# Swapping residues in a nanobody against the ZMYND11 bromodomain

The target is the bromodomain of mouse zinc finger MYND domain-containing protein 11 (ZMYND11).

Target sequence: KKKHSNKQEMGTYLRFIVSRMKERAIDLNKKGKDSKHPMYRRLVHSAVDVPTIQEKVNEGKYRSYEEFKADAQLLLHNTVIFYGADSEQADIARMLYKDTCHELDEL

Starting nanobody, numbered sequentially: QLQLVESGGGLVQAGGSMRLSCAASGFTDNYVMGWHRQAPGKQRELVAKIFVKSTKYDDSVKGRFTISRDNTKNTVYLQMNSLKVEDTAVYYCAAGRYLSTDSWDYWGQGTQVTVSS

In silico complex, binder last:
């Protein structure tokens, strides 16, 4: 990782990244009406969503960028499971994950 | 309200130094700030960008240029050392919302830098 990375510095960068994820996800979710669906919770083993990821960032619960990236990937996986790989929601989740990875790569 | 204004450009001999300033009133730490340049007949290209302590530079300027930000003055600087004729361009200050940005949302009007041999 970066030579200067400590938990405080990582928190600053992750707050920046997750706020952009949230903005993008909100715009996309206005079309979906998605993660509150009761069947969604039954179909996935972990209810990871962007608000949950943001809360973890704000509470300093990520110990590494890899842990954050893993949660972002889980969001994509869960979206594919619930809506299907060919769904518009899955396309949106893939774009969101790709953009998030690009942000992390710029650190 | 959100405005970027560059200053500090001019004529300088090759091997010389120059510092550009960008008055970035209205911009917070919630923006990535960057310097771009456009030489005649060429596409505008990113020179350097900064967010908090994270900086990135185009390979052509590494070791010669330094981007910095003074939040108390709402000003972004580009210190240019060991200038080359190839550095001749209009330099623009820009602001974006993403670290990996190919999309810069705000632009200044530019300041000319001319490096003479």
């Amino acid at each position: 990782k970066k030579k200067h990375s400590n938990k405080q510095e990582m928190g600053t960068y992750l707050r920046f990244i997750v706020s952009r994820m949230k903005e993008r996800a909100i715009d996309l979710n206005k079309k979906g009406k998605d993660s509150k669906h009761p069947m969604y919770r039954r179909l996935v083993h972990s209810a990871v969503d962007v608000p949950t990821i943001q809360e973890k960032v704000n509470e300093g619960k990520y110990r590494s960028y890899e842990e954050f990236k893993a949660d972002a990937q889980l969001l994509l996986h869960n979206t594919v499971i619930f809506y299907g790989a060919d769904s518009e929601q899955a396309d949106i989740a893939r774009m969101l994950y790709k953009d998030t990875c690009h942000e992390l790569d710029e650190l | 309200q959100l405005q970027l204004v560059e200053s500090g450009g001019g004529l300088v001999q090759a091997g010389g130094s120059m510092r550009l300033s960008c008055a970035a009133s209205g911009f917070t730490d919630n923006y990535v700030m960057g310097w771009h340049r456009q030489a005649p007949g060429k596409q505008r290209e990113l020179v350097a960008k900064i967010f908090v302590k994270s900086t990135k530079y185009d390979d052509s300027v590494k070791g010669r240029f330094t981007i910095s930000r003074d939040n108390t003055k709402n000003t972004v600087y580009l210190q240019m050392n060991s200038l080359k004729v190839e550095d001749t361009a209009v330099y623009y200050c820009a602001a974006g919302r993403y670290l990996s940005t190919d999309s810069w949302d705000y632009w200044g009007q530019g300041t000319q830098v001319t490096v003479s041999s």

All structures and outcomes here are computed predictions, not experimental measurements.

## Round 1

Swapping the binder's Arg97 to Asp, in CDR3, makes the modelled interaction weaker than in the starting design, our first reference. Arg97 forms a salt bridge with the target's Glu23 and a backbone hydrogen bond to its Arg20, despite the nearby positive charge. With Asp, the nanobody cannot be placed reliably. Reversing the charge plausibly turns attraction to Glu23 into repulsion. The reference stands.

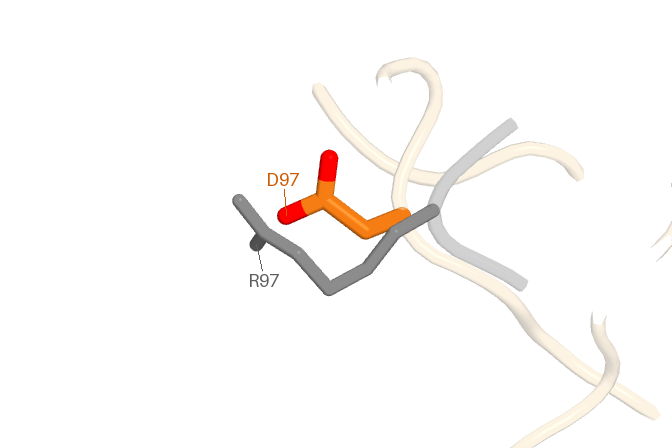
Arg97 to Asp, with the old binder laid onto the new pose, the old side chain gray and the new orange; target residues, blue in close-ups, are too distant to appear. Here and below, any dashes link polar atoms that lie close in one sampled model; a bond that most other predictions lack is treated as absent in the text.

## Round 2

The binder takes three swaps: Asn30 to Asp in CDR1, and Lys53 to Trp and Ser54 to His in CDR2. The modelled interface improves slightly.

Asp30 keeps a backbone hydrogen bond to the target's Arg20 and turns a side-chain hydrogen bond with it into a salt bridge. Where Lys53 only grazes the target's Tyr13, the broad ring of Trp53 lies against His4, Glu9, Thr12 and Tyr13. His54 retains the backbone bond to Tyr13 and reaches the target's Glu106 and Leu107. Elsewhere, the binder's Tyr98 gains contact with the target's Arg24, while the binder's Val32, Lys56 and Leu99 lose some packing, which may offset the gains. This round cannot divide the credit, and all three swaps enter the reference.

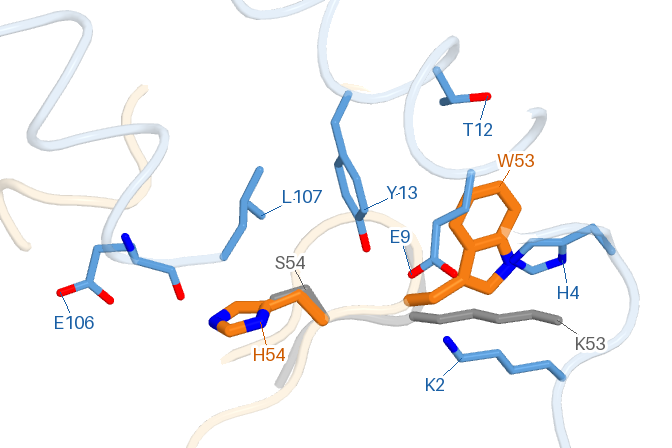
Lys53 to Trp and Ser54 to His, with target residues including His4, Glu9, Thr12, Tyr13, Glu106 and Leu107.

## Round 3

With the binder's Asp30 swapped to Tyr, the modelled interface deteriorates. Asp30 rests against the target's Phe16 and pairs with its Arg20, whereas the Tyr variant finds no dependable placement. Lost charge or added bulk could be responsible. Asp30 stays.

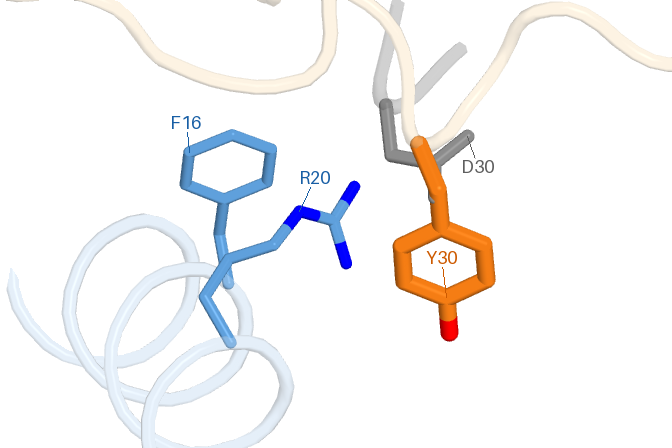
Asp30 to Tyr, beside the target's Phe16 and Arg20.

## Round 4

The swap is Thr101 to Ser in the binder's CDR3, and the modelled interaction gets much stronger. Both residues only brush the target's Glu103, so local contacts do not explain the gain. New packing appears elsewhere: the binder's Trp53, His54 and Leu99 meet the target's Gln8, Glu106 and Ile17, respectively. Removing threonine's methyl group may let the loops settle more closely. Ser101 joins the reference.

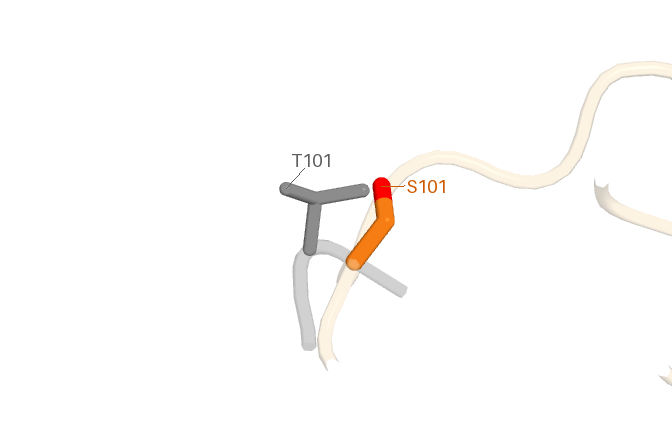
Thr101 to Ser, with no target residue near enough to be drawn.

## Round 5

Val52 to Tyr, Trp53 to Ile and Arg97 to Asn are made together in the binder. The modelled interface deteriorates sharply.

In the reference, Val52 makes only glancing contact, but Trp53 hydrogen-bonds to the target's His4 and covers the helix face from Gln8 to Tyr13, while Arg97 pairs with the target's Glu23. The variant has no trustworthy arrangement on the target. Losing both ring and charge is a plausible cause, though crowding by Tyr52 could contribute. None of the swaps is kept.

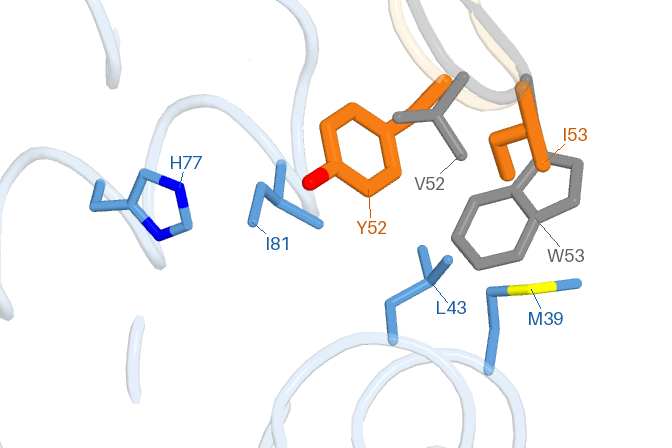
Trp53 to Ile and Val52 to Tyr, with the old binder laid onto the new pose, near the target's Met39, Leu43, His77 and Ile81.

## Round 6

Combining Trp53 to Lys, Arg97 to Pro and Leu99 to Trp in the binder makes the modelled interaction weaker. The nanobody now sits differently. Lys53 forms a salt bridge with the target's Asp91 and contacts its Asp86, and Pro97 has no consistent partner. Leu99 had nestled among the target's Phe16, Ile17, Glu106 and Leu107, but Trp99 lies against Glu23 and Arg24 instead.

Trp may be too large for leucine's niche, although the accompanying swaps prevent a firm conclusion. Notice that a new salt bridge need not mean a better design. The reference is unchanged.

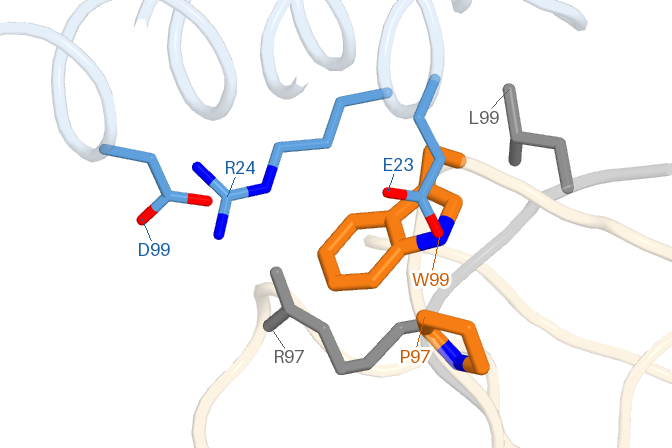
Leu99 to Trp and Arg97 to Pro, with the old binder laid onto the new pose, near the target's Glu23, Arg24 and Asp99.

## Round 7

Swapping the binder's Val52 to Ala improves the modelled interface slightly. Either side chain merely skims the target's Thr12 and Tyr13, but the neighbouring binder residue Phe51 now also rests against Thr12. A smaller residue may give its aromatic neighbours room to settle. Ala52 is carried forward.

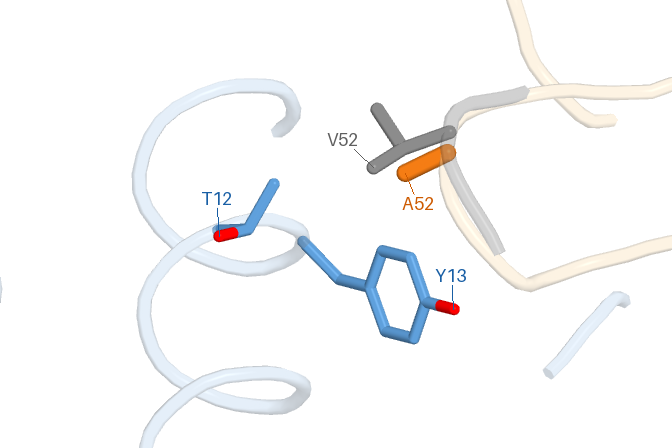
Val52 to Ala, beside the target's Thr12 and Tyr13.

## Round 8

The binder receives Asp30 to Tyr, Trp53 to Lys and Ser103 to Gly, and the modelled interaction gets much weaker. In the reference, Asp30 makes a backbone hydrogen bond to the target's Arg20, Trp53 spans the target patch from His4 to Tyr13, and Ser103 has no lasting contact. No convincing placement emerges for the variant. Tyr30 was already unfavourable alone, and removing the Trp ring probably adds to the cost, while the effect of Gly103 cannot be separated. All three are dropped.

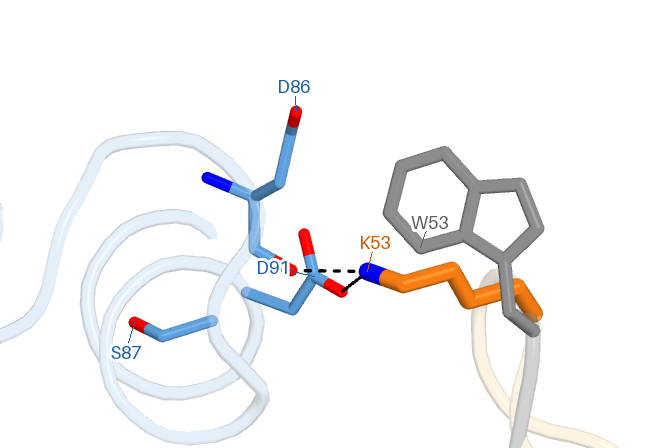
Trp53 to Lys, with the old binder laid onto the new pose, near the target's Asp86, Ser87 and Asp91.

## Round 9

When the binder's Arg97 is swapped to Trp, the modelled interface deteriorates. Trp97 preserves the backbone bond to the target's Arg20, lies against Arg20 and Glu23, and hydrogen-bonds to Glu23. However, the salt bridge is gone, and the binder's His54 loses its hold on the target's Glu106, against which the binder's Lys56 now packs. Extra surface apparently does not replace the charge pair, so Arg97 remains.

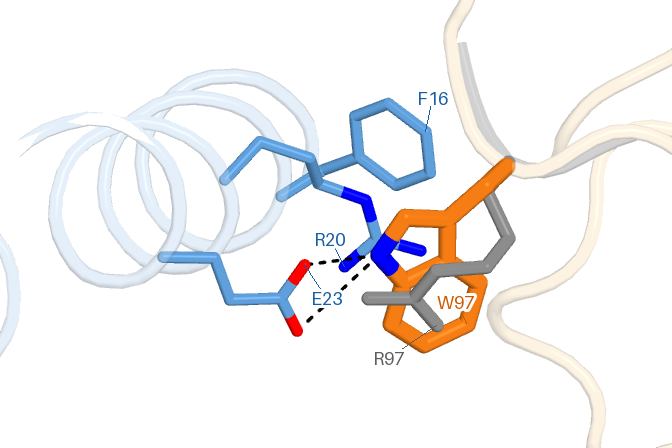
Arg97 to Trp, with the target's Phe16, Arg20 and Glu23.

## Round 10

Arg97 to Glu in the binder leaves the modelled interaction much weaker. The nanobody shifts, and position 97 loses the target's Arg20 and Glu23 without finding a stable replacement. An acid might look attractive beside Arg20, yet both Asp and Glu fare poorly, suggesting that complementing Glu23 matters more. The reference keeps Arg97.

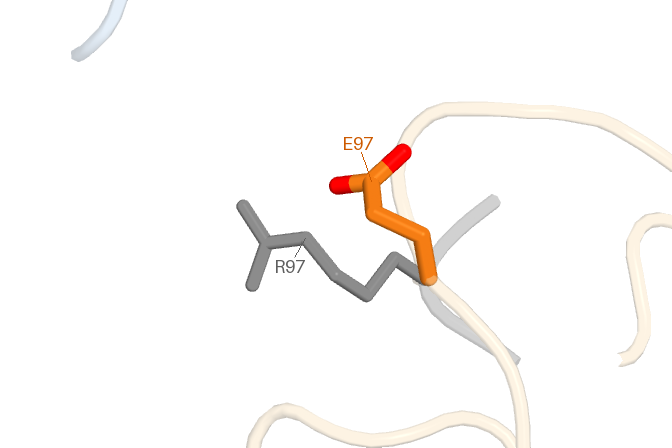
Arg97 to Glu, with the old binder laid onto the new pose and no target residue close enough to show.

## Round 11

After swapping Lys49 to Arg in the binder's CDR2, the modelled interaction is about as strong as before. Both residues form a salt bridge with the target's Glu106, so either positive group seems adequate. The binder's Tyr98 and Ser100 gain contacts, while its His54 loses those with the target's Glu106 and Leu107. Lys49 is retained.

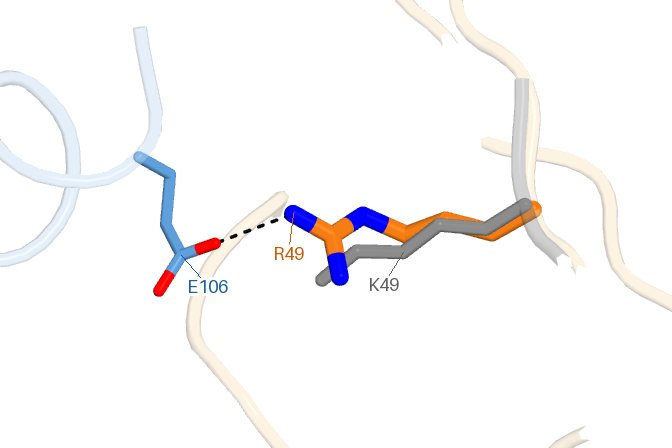
Lys49 to Arg, beside the target's Glu106.

## Round 12

Tyr98 to Glu, in the binder's CDR3, leaves the modelled interface roughly level with the reference. Tyr98 leans on the target's Arg20 and Glu103. Glu98 instead forms a salt bridge with the target's Arg24 but sits near the negative Glu103, so attraction and repulsion may cancel. Elsewhere, the binder's Arg97 and Leu99 gain packing as its Asp30, His54 and Lys56 lose contacts. Tyr98 stays.

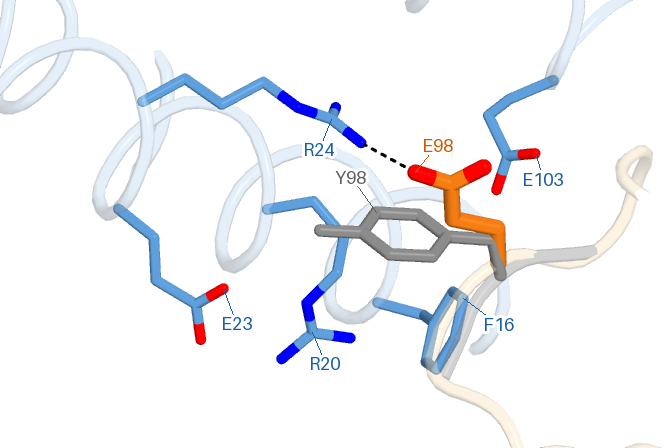
Tyr98 to Glu, among the target's Phe16, Arg20, Glu23, Arg24 and Glu103.

## Round 13

Swapping the binder's Trp53 to Tyr makes the modelled interaction weaker. Tyr still meets the target's His4, Glu9 and Tyr13, but gives up Gln8, Thr12 and the hydrogen bond to His4. The binder's Phe51 and His54 also lose contacts, and new hydrogen bonds from its Lys56 and Tyr98 do not appear to compensate. The smaller ring seems to cover too little of this patch, and the swap is discarded.

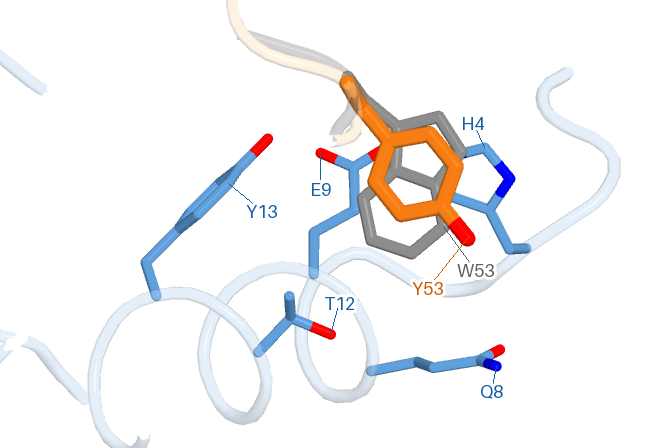
Trp53 to Tyr, with the target's His4, Gln8, Glu9, Thr12 and Tyr13.

## Round 14

The binder's Trp53 is swapped to Lys, this time alone, and the modelled interface deteriorates greatly. Without the ring spanning the target's His4 to Tyr13, the nanobody's position becomes uncertain. The starting design did accommodate Lys53, but this reversion suggests that the reference depends heavily on tryptophan's broad surface. Trp53 is kept.

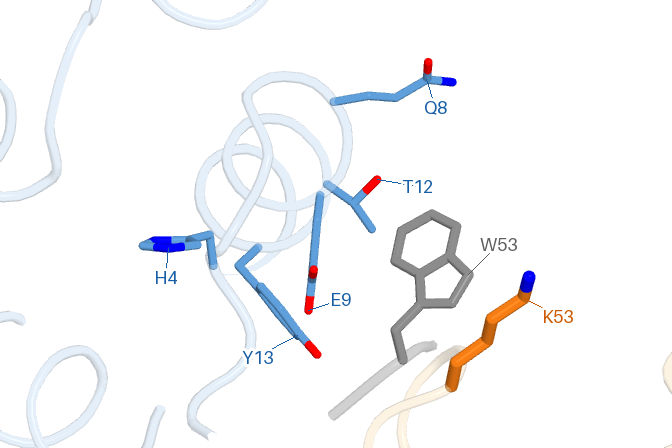
Trp53 to Lys, with the target's His4, Gln8, Glu9, Thr12 and Tyr13.

## What the target wants

The best design carries Asn30 to Asp, Val52 to Ala, Lys53 to Trp, Ser54 to His and Thr101 to Ser. Its modelled interaction is much stronger than the starting design's, and its interface is predicted with moderate confidence.

Final sequence: QLQLVESGGGLVQAGGSMRLSCAASGFTDDYVMGWHRQAPGKQRELVAKIFAWHTKYDDSVKGRFTISRDNTKNTVYLQMNSLKVEDTAVYYCAAGRYLSSDSWDYWGQGTQVTVSS

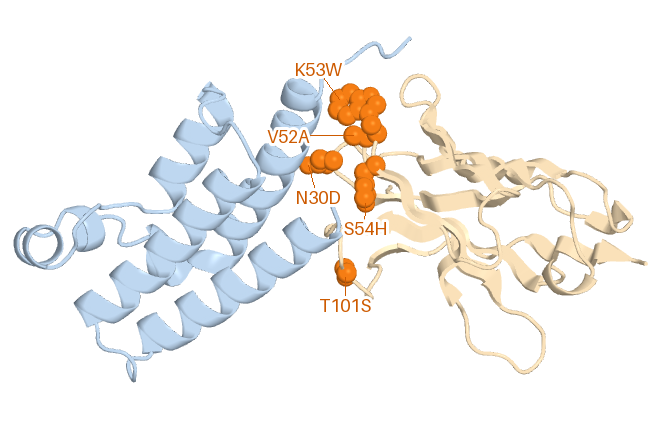
The final complex, with the target pale blue, the binder pale orange and side chains that differ from the start as orange spheres.

The predictions favour Trp at binder position 53, covering the target's His4 and the helix face from Gln8 to Tyr13, and Arg at 97, paired with the target's Glu23. They prefer Asp to Tyr at 30, beside the target's Arg20, and small residues at the marginal positions, Ala at 52 and especially Ser at 101. Position 49 accepts Lys or Arg opposite the target's Glu106, and 98 accepts Tyr or Glu.

The binder's Phe51 and Leu99 supply hydrophobic contact around the target's Phe16, while its His54 and Lys56 engage the target's Glu106 and its Ser100 bonds to the target's Glu103. None of these was varied alone, so their preferences are less certain. The predictions argue against acids or Trp at 97, Tyr at 30, and smaller or charged replacements for Trp53.